The target is the dinitrogenase iron-molybdenum cofactor biosynthesis domain-containing protein from Desulfovibrionaceae, possibly one domain of a longer chain. The binder is a nanobody, and both chains are numbered sequentially from their first residue.

Target sequence: MKIAVAARKKNNTYMVEPVFGRADLFVLVEENGNDRVVIENPYRDDTEAAGRKVAQWLIQEGVTTVLCGDVGAKTRFYLSEGGIFSGIGYDGTVDEALARFAAS

Starting nanobody: QVQLVESGGGLVQVGGSLRLSCVVSGSISRISVMGWYRQAPGKRREMVADIFNPSNIFYAGSVKGRFTISRDNAKKTSYLQMNNVKPEDTGVYYCRLISRGIYWGQGTQVTVSS

Co-folded model of the target and the binder:
């Protein structure tokens, strides 16, 4: 299981991004290790079709779950077509979101 | 240290063809996406093509049907075949890859002349 948290950096802390399409970065957490990868959104500056390209990228990365404040209906559709669950309604720090997800 | 080196740029006549190559060197994790972006003077850098795998390829509308992206994973190389070029294709073409980070080449100039 590999989780991608849509995020932004605030001071020295990674915070959950309220709107998926505006994410500055993603925090990728791999099930099989303690490591996490912080990567800039490679489509942050793209205007249209960015949601589909981000979704295809996350599918290719083997992501099974996205955590975010909200994910638009079109993007949720693309993610679900690739077997990615969209966890919405998350806020706070990335660590808080991961803990909440693990408890659910 | 990862380096992306573009080649194949230069002068080409309207309606002609040009093939760009991007070779990745250095120690790098699995490459998720290889792509080409371009920037014309006074404009934003724009996506030209992204290849995830042979079945998932994205093109800018302005180049679809004229340009073809491909990748050779064994050689860590991407190619951009540019056919039927137009004056608006003039610009600096940048190779980009996505691995555990985003990496850019230094760019290669393509100039389409009449």
């Amino acid at each position: 299981m590999k989780i991608a948290v849509a995020a932004r950096k605030k001071n020295n802390t990674y915070m959950v991004e309220p709107v998926f399409g505006r994410a500055d970065l993603f925090v990728l957490v791999e099930e099989n290790g303690n490591d996490r990868v912080v990567i800039e959104n490679p489509y942050r500056d793209d205007t249209e079709a960015a949601g589909r390209k981000v979704a295809q990228w996350l599918i290719q990365e083997g992501v099974t779950t996205v955590l975010c404040g909200d994910v638009g209906a079109k993007t949720r559709f693309y993610l679900s077509e690739g077997g990615i669950f969209s966890g919405i309604g998350y806020d706070g720090t990335v660590d808080e979101a991961l803990a909440r997800f693990a408890a659910s | 240290q990862v380096q992306l080196v573009e080649s194949g740029g230069g002068l080409v006549q309207v309606g002609g063809s040009l093939r760009l190559s991007c070779v990745v060197s250095g120690s790098i994790s699995r490459i998720s996406v290889m792509g080409w972006y371009r920037q014309a003077p006074g404009k934003r850098r724009e996506m030209v093509a992204d290849i995830f795998n042979p079945s998932n390829i994205f093109y800018a509308g302005s180049v679809k049907g004229r340009f073809t992206i491909s990748r050779d994973n064994a050689k860590k190389t991407s190619y951009l075949q540019m056919n039927n070029v137009k004056p608006e294709d003039t610009g600096v073409y940048y190779c980009r890859l996505i691995s555990r980070g985003i990496y850019w080449g230094q760019g290669t100039q393509v100039t389409v002349s009449s």

The nanobody sits on a target surface made of one helical stretch (R52 to E61), the strand from V37 to E40, and the loop residues around P42, Y43 and D46. CDR2 covers the helix: F52 packs on Y43, Q56, W57 and Q60, with N56 and F58 alongside. CDR1 reaches the helix end, where R30 forms a salt bridge with E61 and S32 hydrogen-bonds to Q60 and E61. D50 meets Y43. In CDR3, I98 packs on P42 and W57, and I102 on E40 and P42. All of this, including every effect on binding, is estimated from modeled structures and has not been tested by experiment.

## Trial 1: I98T

The swap is I98T, in CDR3. Binding verdict for the binder: predicted to worsen greatly, so I98 stays. In the working design, I98 packs on the target's P42 and W57. The model cannot place T98 reliably. Threonine is smaller and more polar than isoleucine, which probably suits this greasy contact poorly.

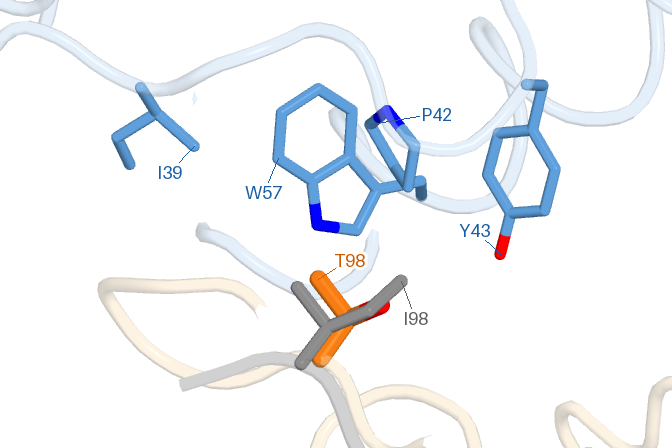
I98T, with the old side chain in gray, the new one in orange and target residues I39, P42, Y43 and W57 in blue. Each close-up shows one of several predicted models, with close polar atoms joined by dashes; the description keeps to bonds found in a majority of the models.

## Trial 2: G101E

The swap is G101E, also in CDR3. The variant is predicted to bind about as strongly as the working design, and it is not carried forward. G101 only grazes the target's I39, and E101 does the same. I98 gains packing on Y43, with no visible benefit to the prediction. A side chain that makes so little contact plausibly has little effect.

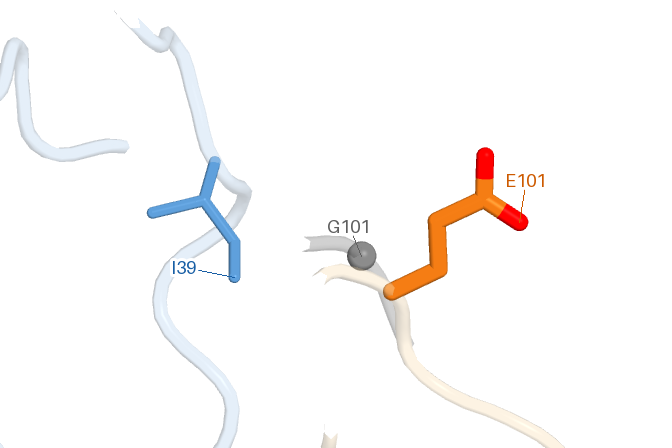
G101E beside target residue I39.

## Trial 3: F52T

The swap is F52T, in CDR2. Relative to the working design, it seems to disfavor complex formation strongly, by prediction, and F52 is kept. F52 lies on Y43, Q56, W57 and Q60 of the target, and its backbone hydrogen-bonds to Q60. T52 has no dependable modeled position. The likely reason is the loss of a large aromatic surface, which threonine cannot replace.

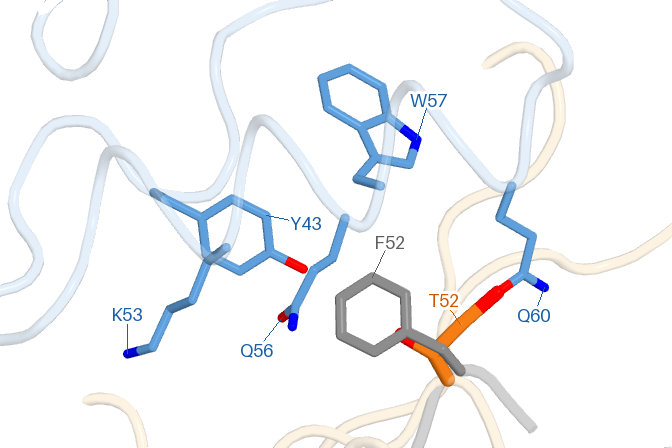
F52T with target residues Y43, K53, Q56, W57 and Q60.

## Trial 4: S32Q

The swap is S32Q, in CDR1. Under it, the interface with the target is expected to become much weaker, so serine remains. S32 hydrogen-bonds to Q60 through its backbone and also to E61. The pose around Q32 is too uncertain to say which of these bonds survive. Glutamine is still polar but much longer, so size is the likelier problem.

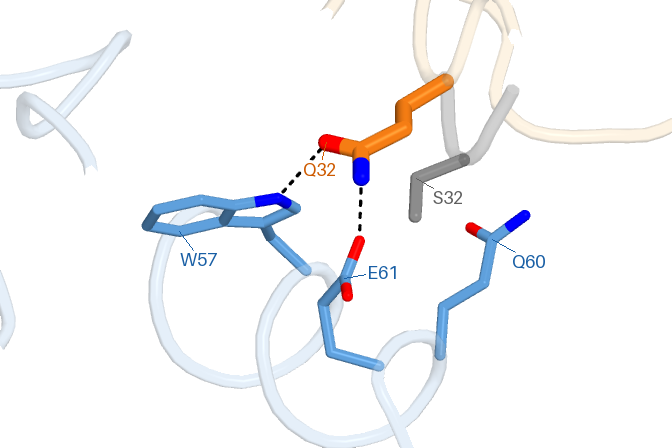
S32Q with target residues W57, Q60 and E61.

## Trial 5: V33I

The swap is V33I, next door in CDR1. Benchmarked against the working design, the variant ranks lower for predicted binding, and it is dropped. V33 makes only light contact with the target's Y43 and W57, and I33 cannot be positioned with confidence. Isoleucine is just slightly larger than valine, so there may be little spare room here.

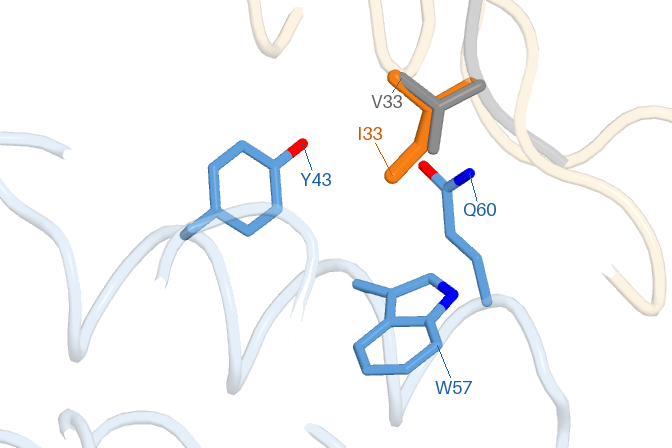
V33I with target residues Y43, W57 and Q60.

## Trial 6: Y59N

The swap is Y59N, at the end of CDR2. The binder with Y59N is a stronger predicted hit than the working design, and it becomes the new working design. Y59 has no lasting contact with the target, while N59 just brushes E48. Elsewhere, I98 picks up packing on Y43. These small changes don't really explain the gain; perhaps a smaller polar residue simply suits this edge better than an exposed aromatic ring.

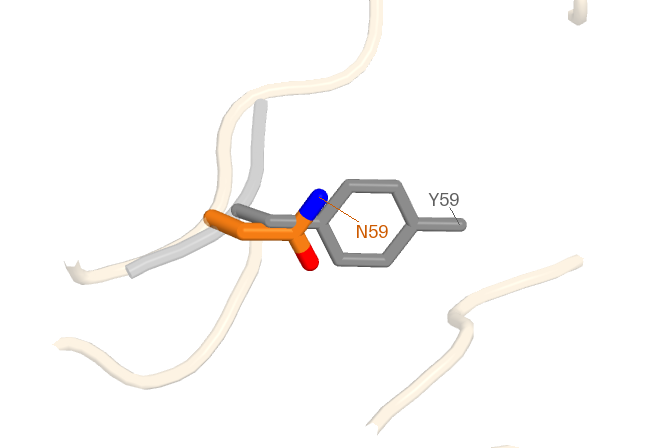
Y59N, where no target residue is close enough to be drawn.

## Trial 7: R100V

The swap is R100V, in CDR3. Binding verdict for the binder: predicted to worsen, so R100 stays. In the working design, R100 forms a salt bridge with the target's D35. V100 merely grazes V37 and I39. Other contacts go too: R44's hydrogen bond to the backbone of D45, R96's packing on P42 and I102's packing on I39. Valine has no polar group to offer in arginine's place, which probably contributes.

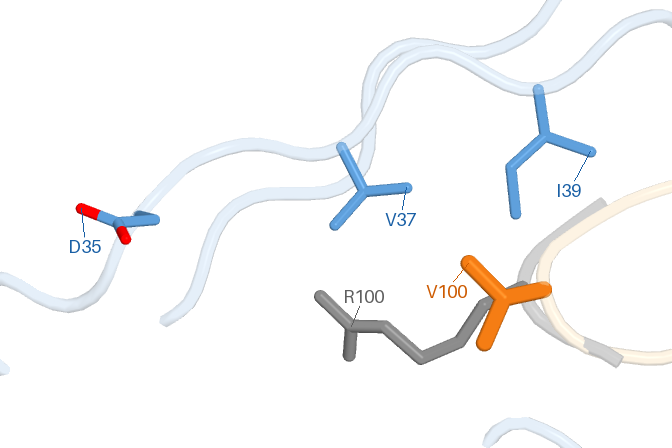
R100V with target residues D35, V37 and I39.

## Trial 8: F52Y

The swap is F52Y, in CDR2. The variant is predicted to bind far less strongly than the working design, and it is rejected. F52 now packs on K53, Q56, W57 and Q60, with its backbone bond to Q60 intact. Y52 keeps the aromatic ring, yet its placement is unreliable. The added hydroxyl is the only chemical difference, so this spot probably tolerates neither its polarity nor its extra bulk.

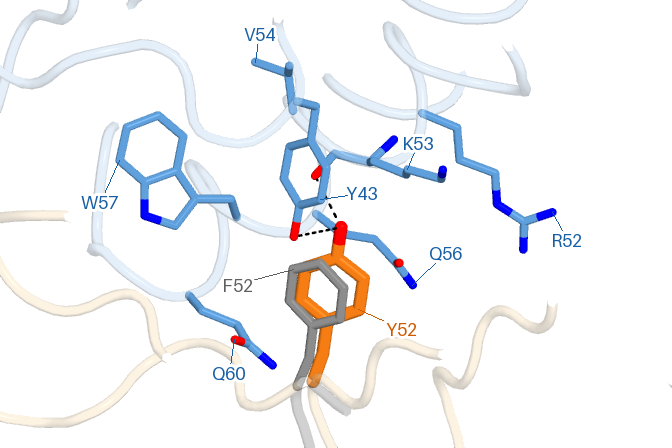
F52Y with target residues Y43, R52, K53, V54, Q56, W57 and Q60.

## Trial 9: I98L + I102V

Two CDR3 swaps come together, I98L + I102V. Relative to the working design, the pair seems to disfavor complex formation strongly, by prediction, and neither is kept. I98 packs on P42, Y43 and W57, and I102 on I39, E40 and P42. Neither replacement has a trustworthy position. Both are greasy, so altered shape rather than polarity is the likelier fault, but this variant cannot say which swap matters more.

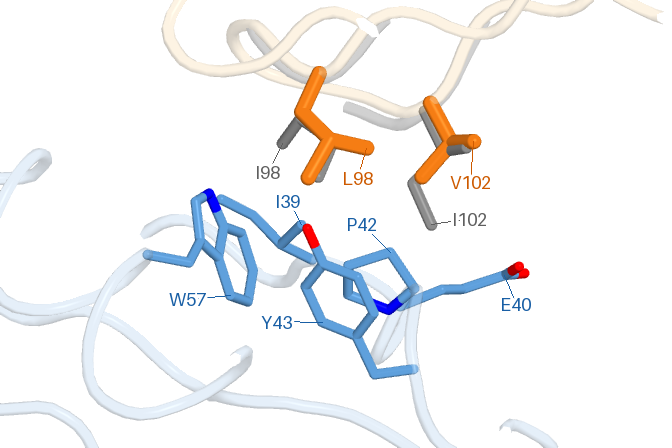
I98L and I102V with target residues I39, E40, P42, Y43 and W57.

## Trial 10: I102V

The swap is I102V, now alone. Under it, the interface with the target is expected to become weaker, and isoleucine stays. I102's packing on I39, E40 and P42 thins to a light touch, as expected for a smaller side chain. Y37's hydrogen bond to D46, R44's to the backbone of D45 and R96's packing on P42 also vanish. The predicted loss is milder than for the pair, which hints that I98L adds harm of its own.

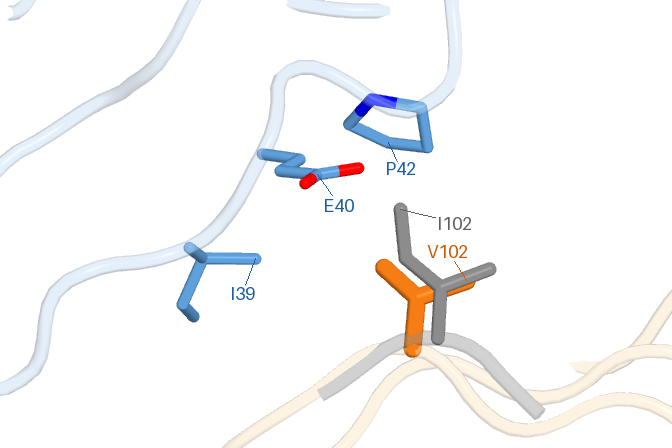
I102V with target residues I39, E40 and P42.

## Trial 11: R30H + I102L

Two swaps come together, R30H in CDR1 and I102L in CDR3. Benchmarked against the working design, the variant ranks higher for predicted binding, and both swaps are carried forward. R30 hydrogen-bonds to the backbone of Q60, whereas H30 hydrogen-bonds to E61. L102 keeps the packing on E40 and P42 but gives up that on I39. Leucine matches isoleucine in size, so that contact may survive on bulk. The gain cannot be assigned to either swap.

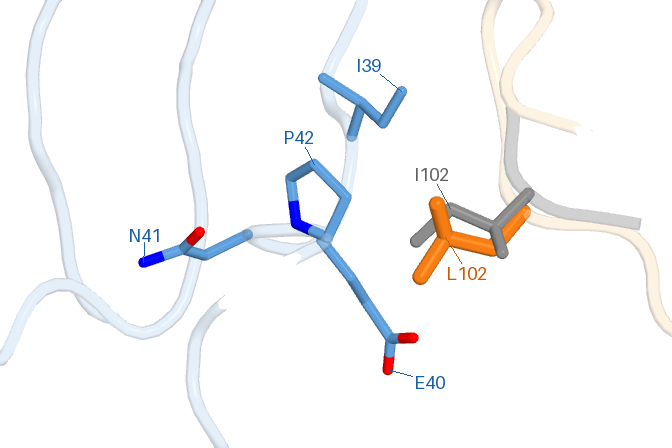
I102L with target residues I39, E40, N41 and P42.

## Trial 12: V33I

The swap is V33I again, on the updated background. The binder with V33I is a much weaker predicted hit than the working design, and valine stays. This time I33 is placed clearly and packs on W57, where V33 only skims Y43 and W57. F52 gains packing on Q60, while R44 loses its bond to the backbone of D45. More contact does not bring better predicted binding here; the extra bulk may carry a cost that the contacts don't show.

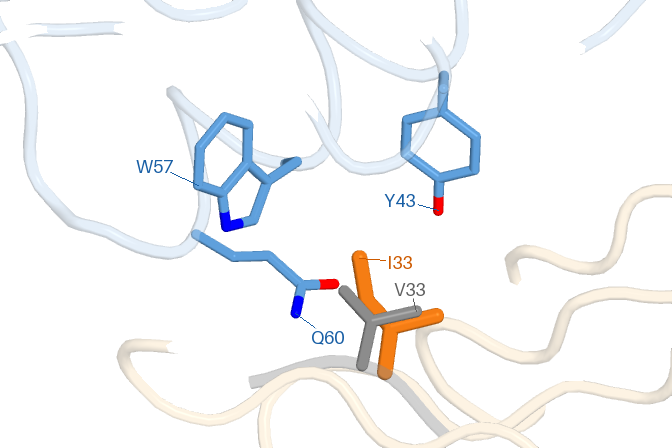
V33I with target residues Y43, W57 and Q60.

## Trial 13: I98Y

The swap is I98Y, in CDR3. Binding verdict for the binder: predicted to worsen greatly, so I98 is retained. I98 packs on P42, Y43 and W57, and the model gives no reliable position for Y98. Tyrosine is aromatic but far bulkier than isoleucine, and it probably doesn't fit the same space.

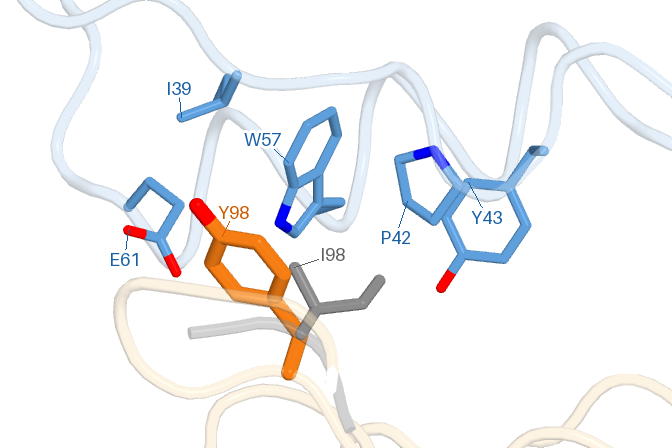
I98Y with target residues I39, P42, Y43, W57 and E61.

## Trial 14: F52W

The swap is F52W, in CDR2. The variant is predicted to bind far less strongly than the working design, and it goes no further. F52 packs on K53, Q56 and W57 and holds Q60 through its backbone. W52's position is not dependable. Tryptophan is aromatic and nonpolar, but larger, so excess size is the plausible reason.

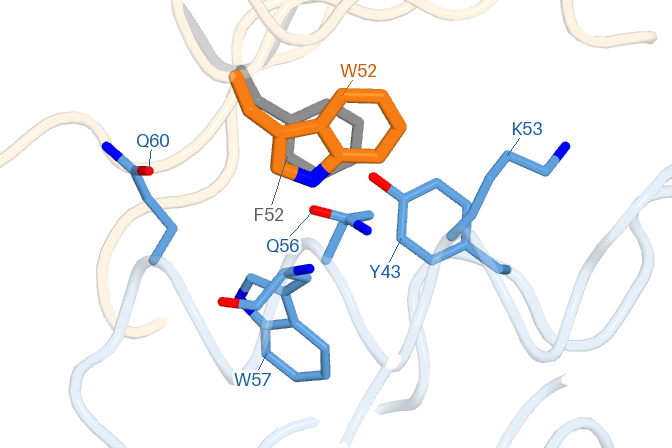
F52W with target residues Y43, K53, Q56, W57 and Q60.

## Trial 15: F52L

The swap is F52L, at the same position. Relative to the working design, it seems to disfavor complex formation, by prediction, and phenylalanine stays. L52 is well placed: it packs on Q56 and Q60 and keeps the backbone bond to Q60, but loses K53 and W57. F58 gains packing on Q56 as N56 loses it, Y37's bond to D46 disappears, and D50 moves away from the like charge of D46. Leucine is greasy but lacks the broad, flat ring, which probably accounts for the lost packing.

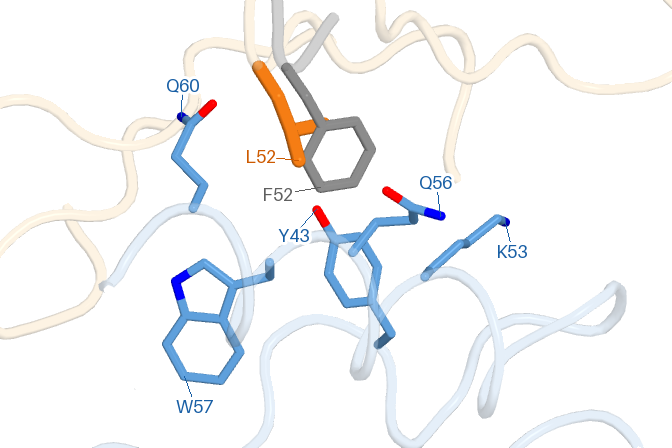
F52L with target residues Y43, K53, Q56, W57 and Q60.

## Trial 16: R100D + L102M

Two CDR3 swaps come together, R100D + L102M. Under them, the interface with the target is expected to become weaker, and neither is adopted. R100 packs on V37, while D100 only grazes V37 and I39. M102 keeps P42 but loses E40. An acidic residue near the target's D35 is plausibly unwelcome, though the two effects cannot be separated.

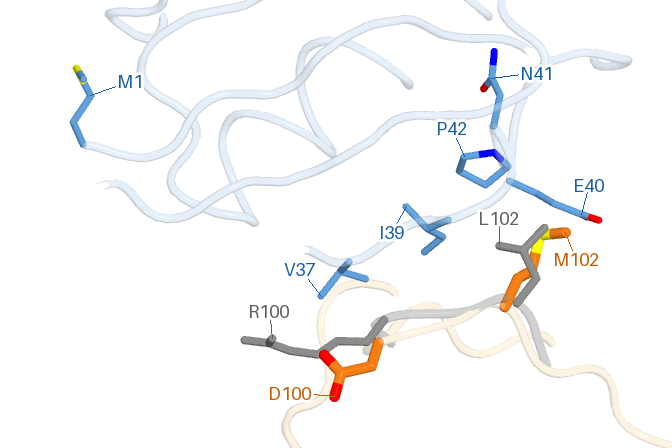
R100D and L102M with target residues M1, V37, I39, E40, N41 and P42.

## Trial 17: D50K

The swap is D50K, in CDR2. Benchmarked against the working design, the variant ranks far lower for predicted binding, and aspartate stays. D50 packs on Y43 and lies near the like-charged D46. Lysine's positive charge might look like a remedy, yet K50 has no reliable position. It is also much longer than aspartate, which may be what rules it out.

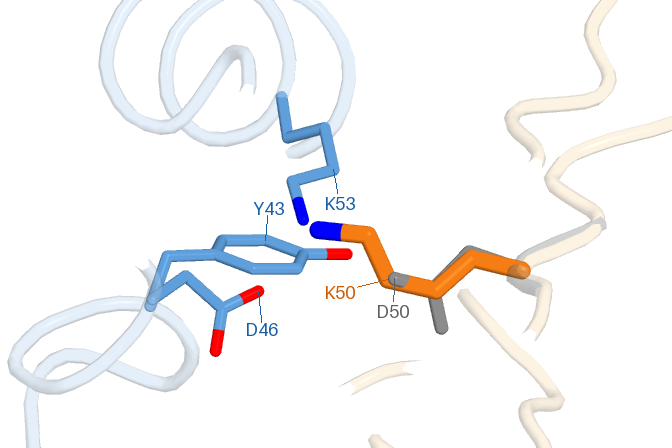
D50K, laid onto the earlier design's pose, with target residues Y43, D46 and K53.

## Trial 18: G101K

The swap is G101K, in CDR3. The binder with G101K is a stronger predicted hit than the working design, and it is carried forward. K101 grazes I39 just as G101 does, and R44 even loses its bond to the backbone of D45. The contacts therefore leave the gain unexplained. A positive charge near an edge that includes D35 and E40 might help from a distance, but that is only a guess.

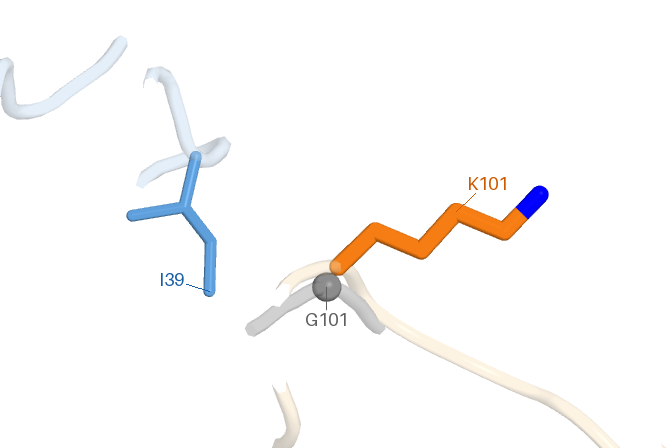
G101K beside target residue I39.

## Trial 19: R100N

The swap is R100N, in CDR3. Binding verdict for the binder: predicted to improve, and N100 joins the working design. R100 packs on V37, while N100 only skims V37, V38 and I39. Less packing accompanies better predicted binding, so the contacts don't explain the result. Asparagine is compact, polar and uncharged, a combination that may suit this strand edge.

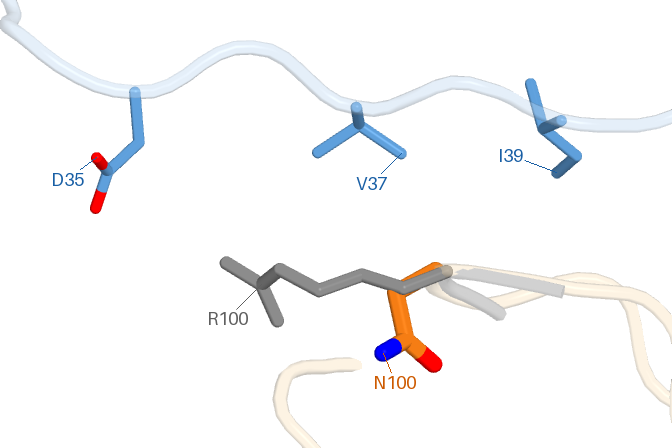
R100N with target residues D35, V37 and I39.

## The final design

The last variant is the overall best, predicted to bind far more strongly than the starting nanobody. It carries R30H, Y59N, R100N, G101K and I102L.

Final nanobody: QVQLVESGGGLVQVGGSLRLSCVVSGSISHISVMGWYRQAPGKRREMVADIFNPSNIFNAGSVKGRFTISRDNAKKTSYLQMNNVKPEDTGVYYCRLISNKLYWGQGTQVTVSS

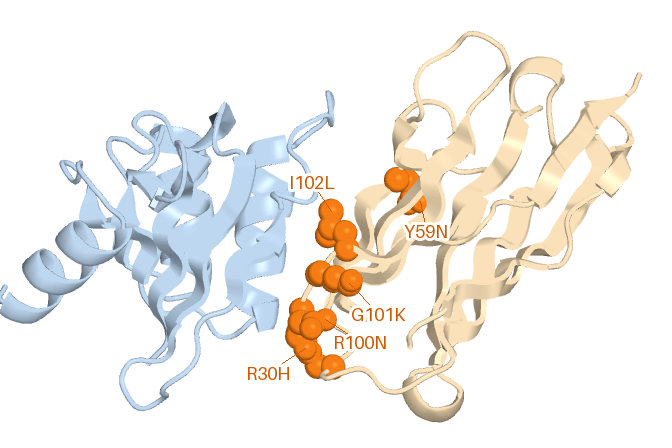
The whole final complex, with the target in pale blue, the binder in pale orange and the side chains that differ from the start as orange spheres.

## What this target wants from a binder

The predictions favor a greasy core with polar contacts around it. At position 52, phenylalanine lies against the helix around Q56 and W57. Threonine, leucine, tyrosine and tryptophan all do worse, so the site seems to want a flat, nonpolar ring of just that size. Position 98 favors isoleucine against P42, Y43 and W57. Threonine and tyrosine fail badly there, and leucine looks doubtful, though it was only tried alongside I102V.

Position 102 needs a greasy side chain with enough bulk to cover E40 and P42. Valine is too small, and leucine is acceptable at least alongside R30H. Methionine remains unclear, since it came with R100D. Position 33 favors valine, as isoleucine loses on both backgrounds.

Among the polar positions, S32 should stay short to meet Q60 and E61, and D50 should not become lysine. H30 reaches E61, but its own share of the gain is unknown. N53 and R96 also bond to the target, at Q60 and the backbone of P42, though neither was varied.

The rim is more forgiving. Asparagine is favored at 59 and 100, and lysine at 101, where glutamate changes little. At 100, valine is best avoided, and aspartate is suspect. These gains come with few new contacts, so counting contacts alone is a poor guide at the edge of this interface.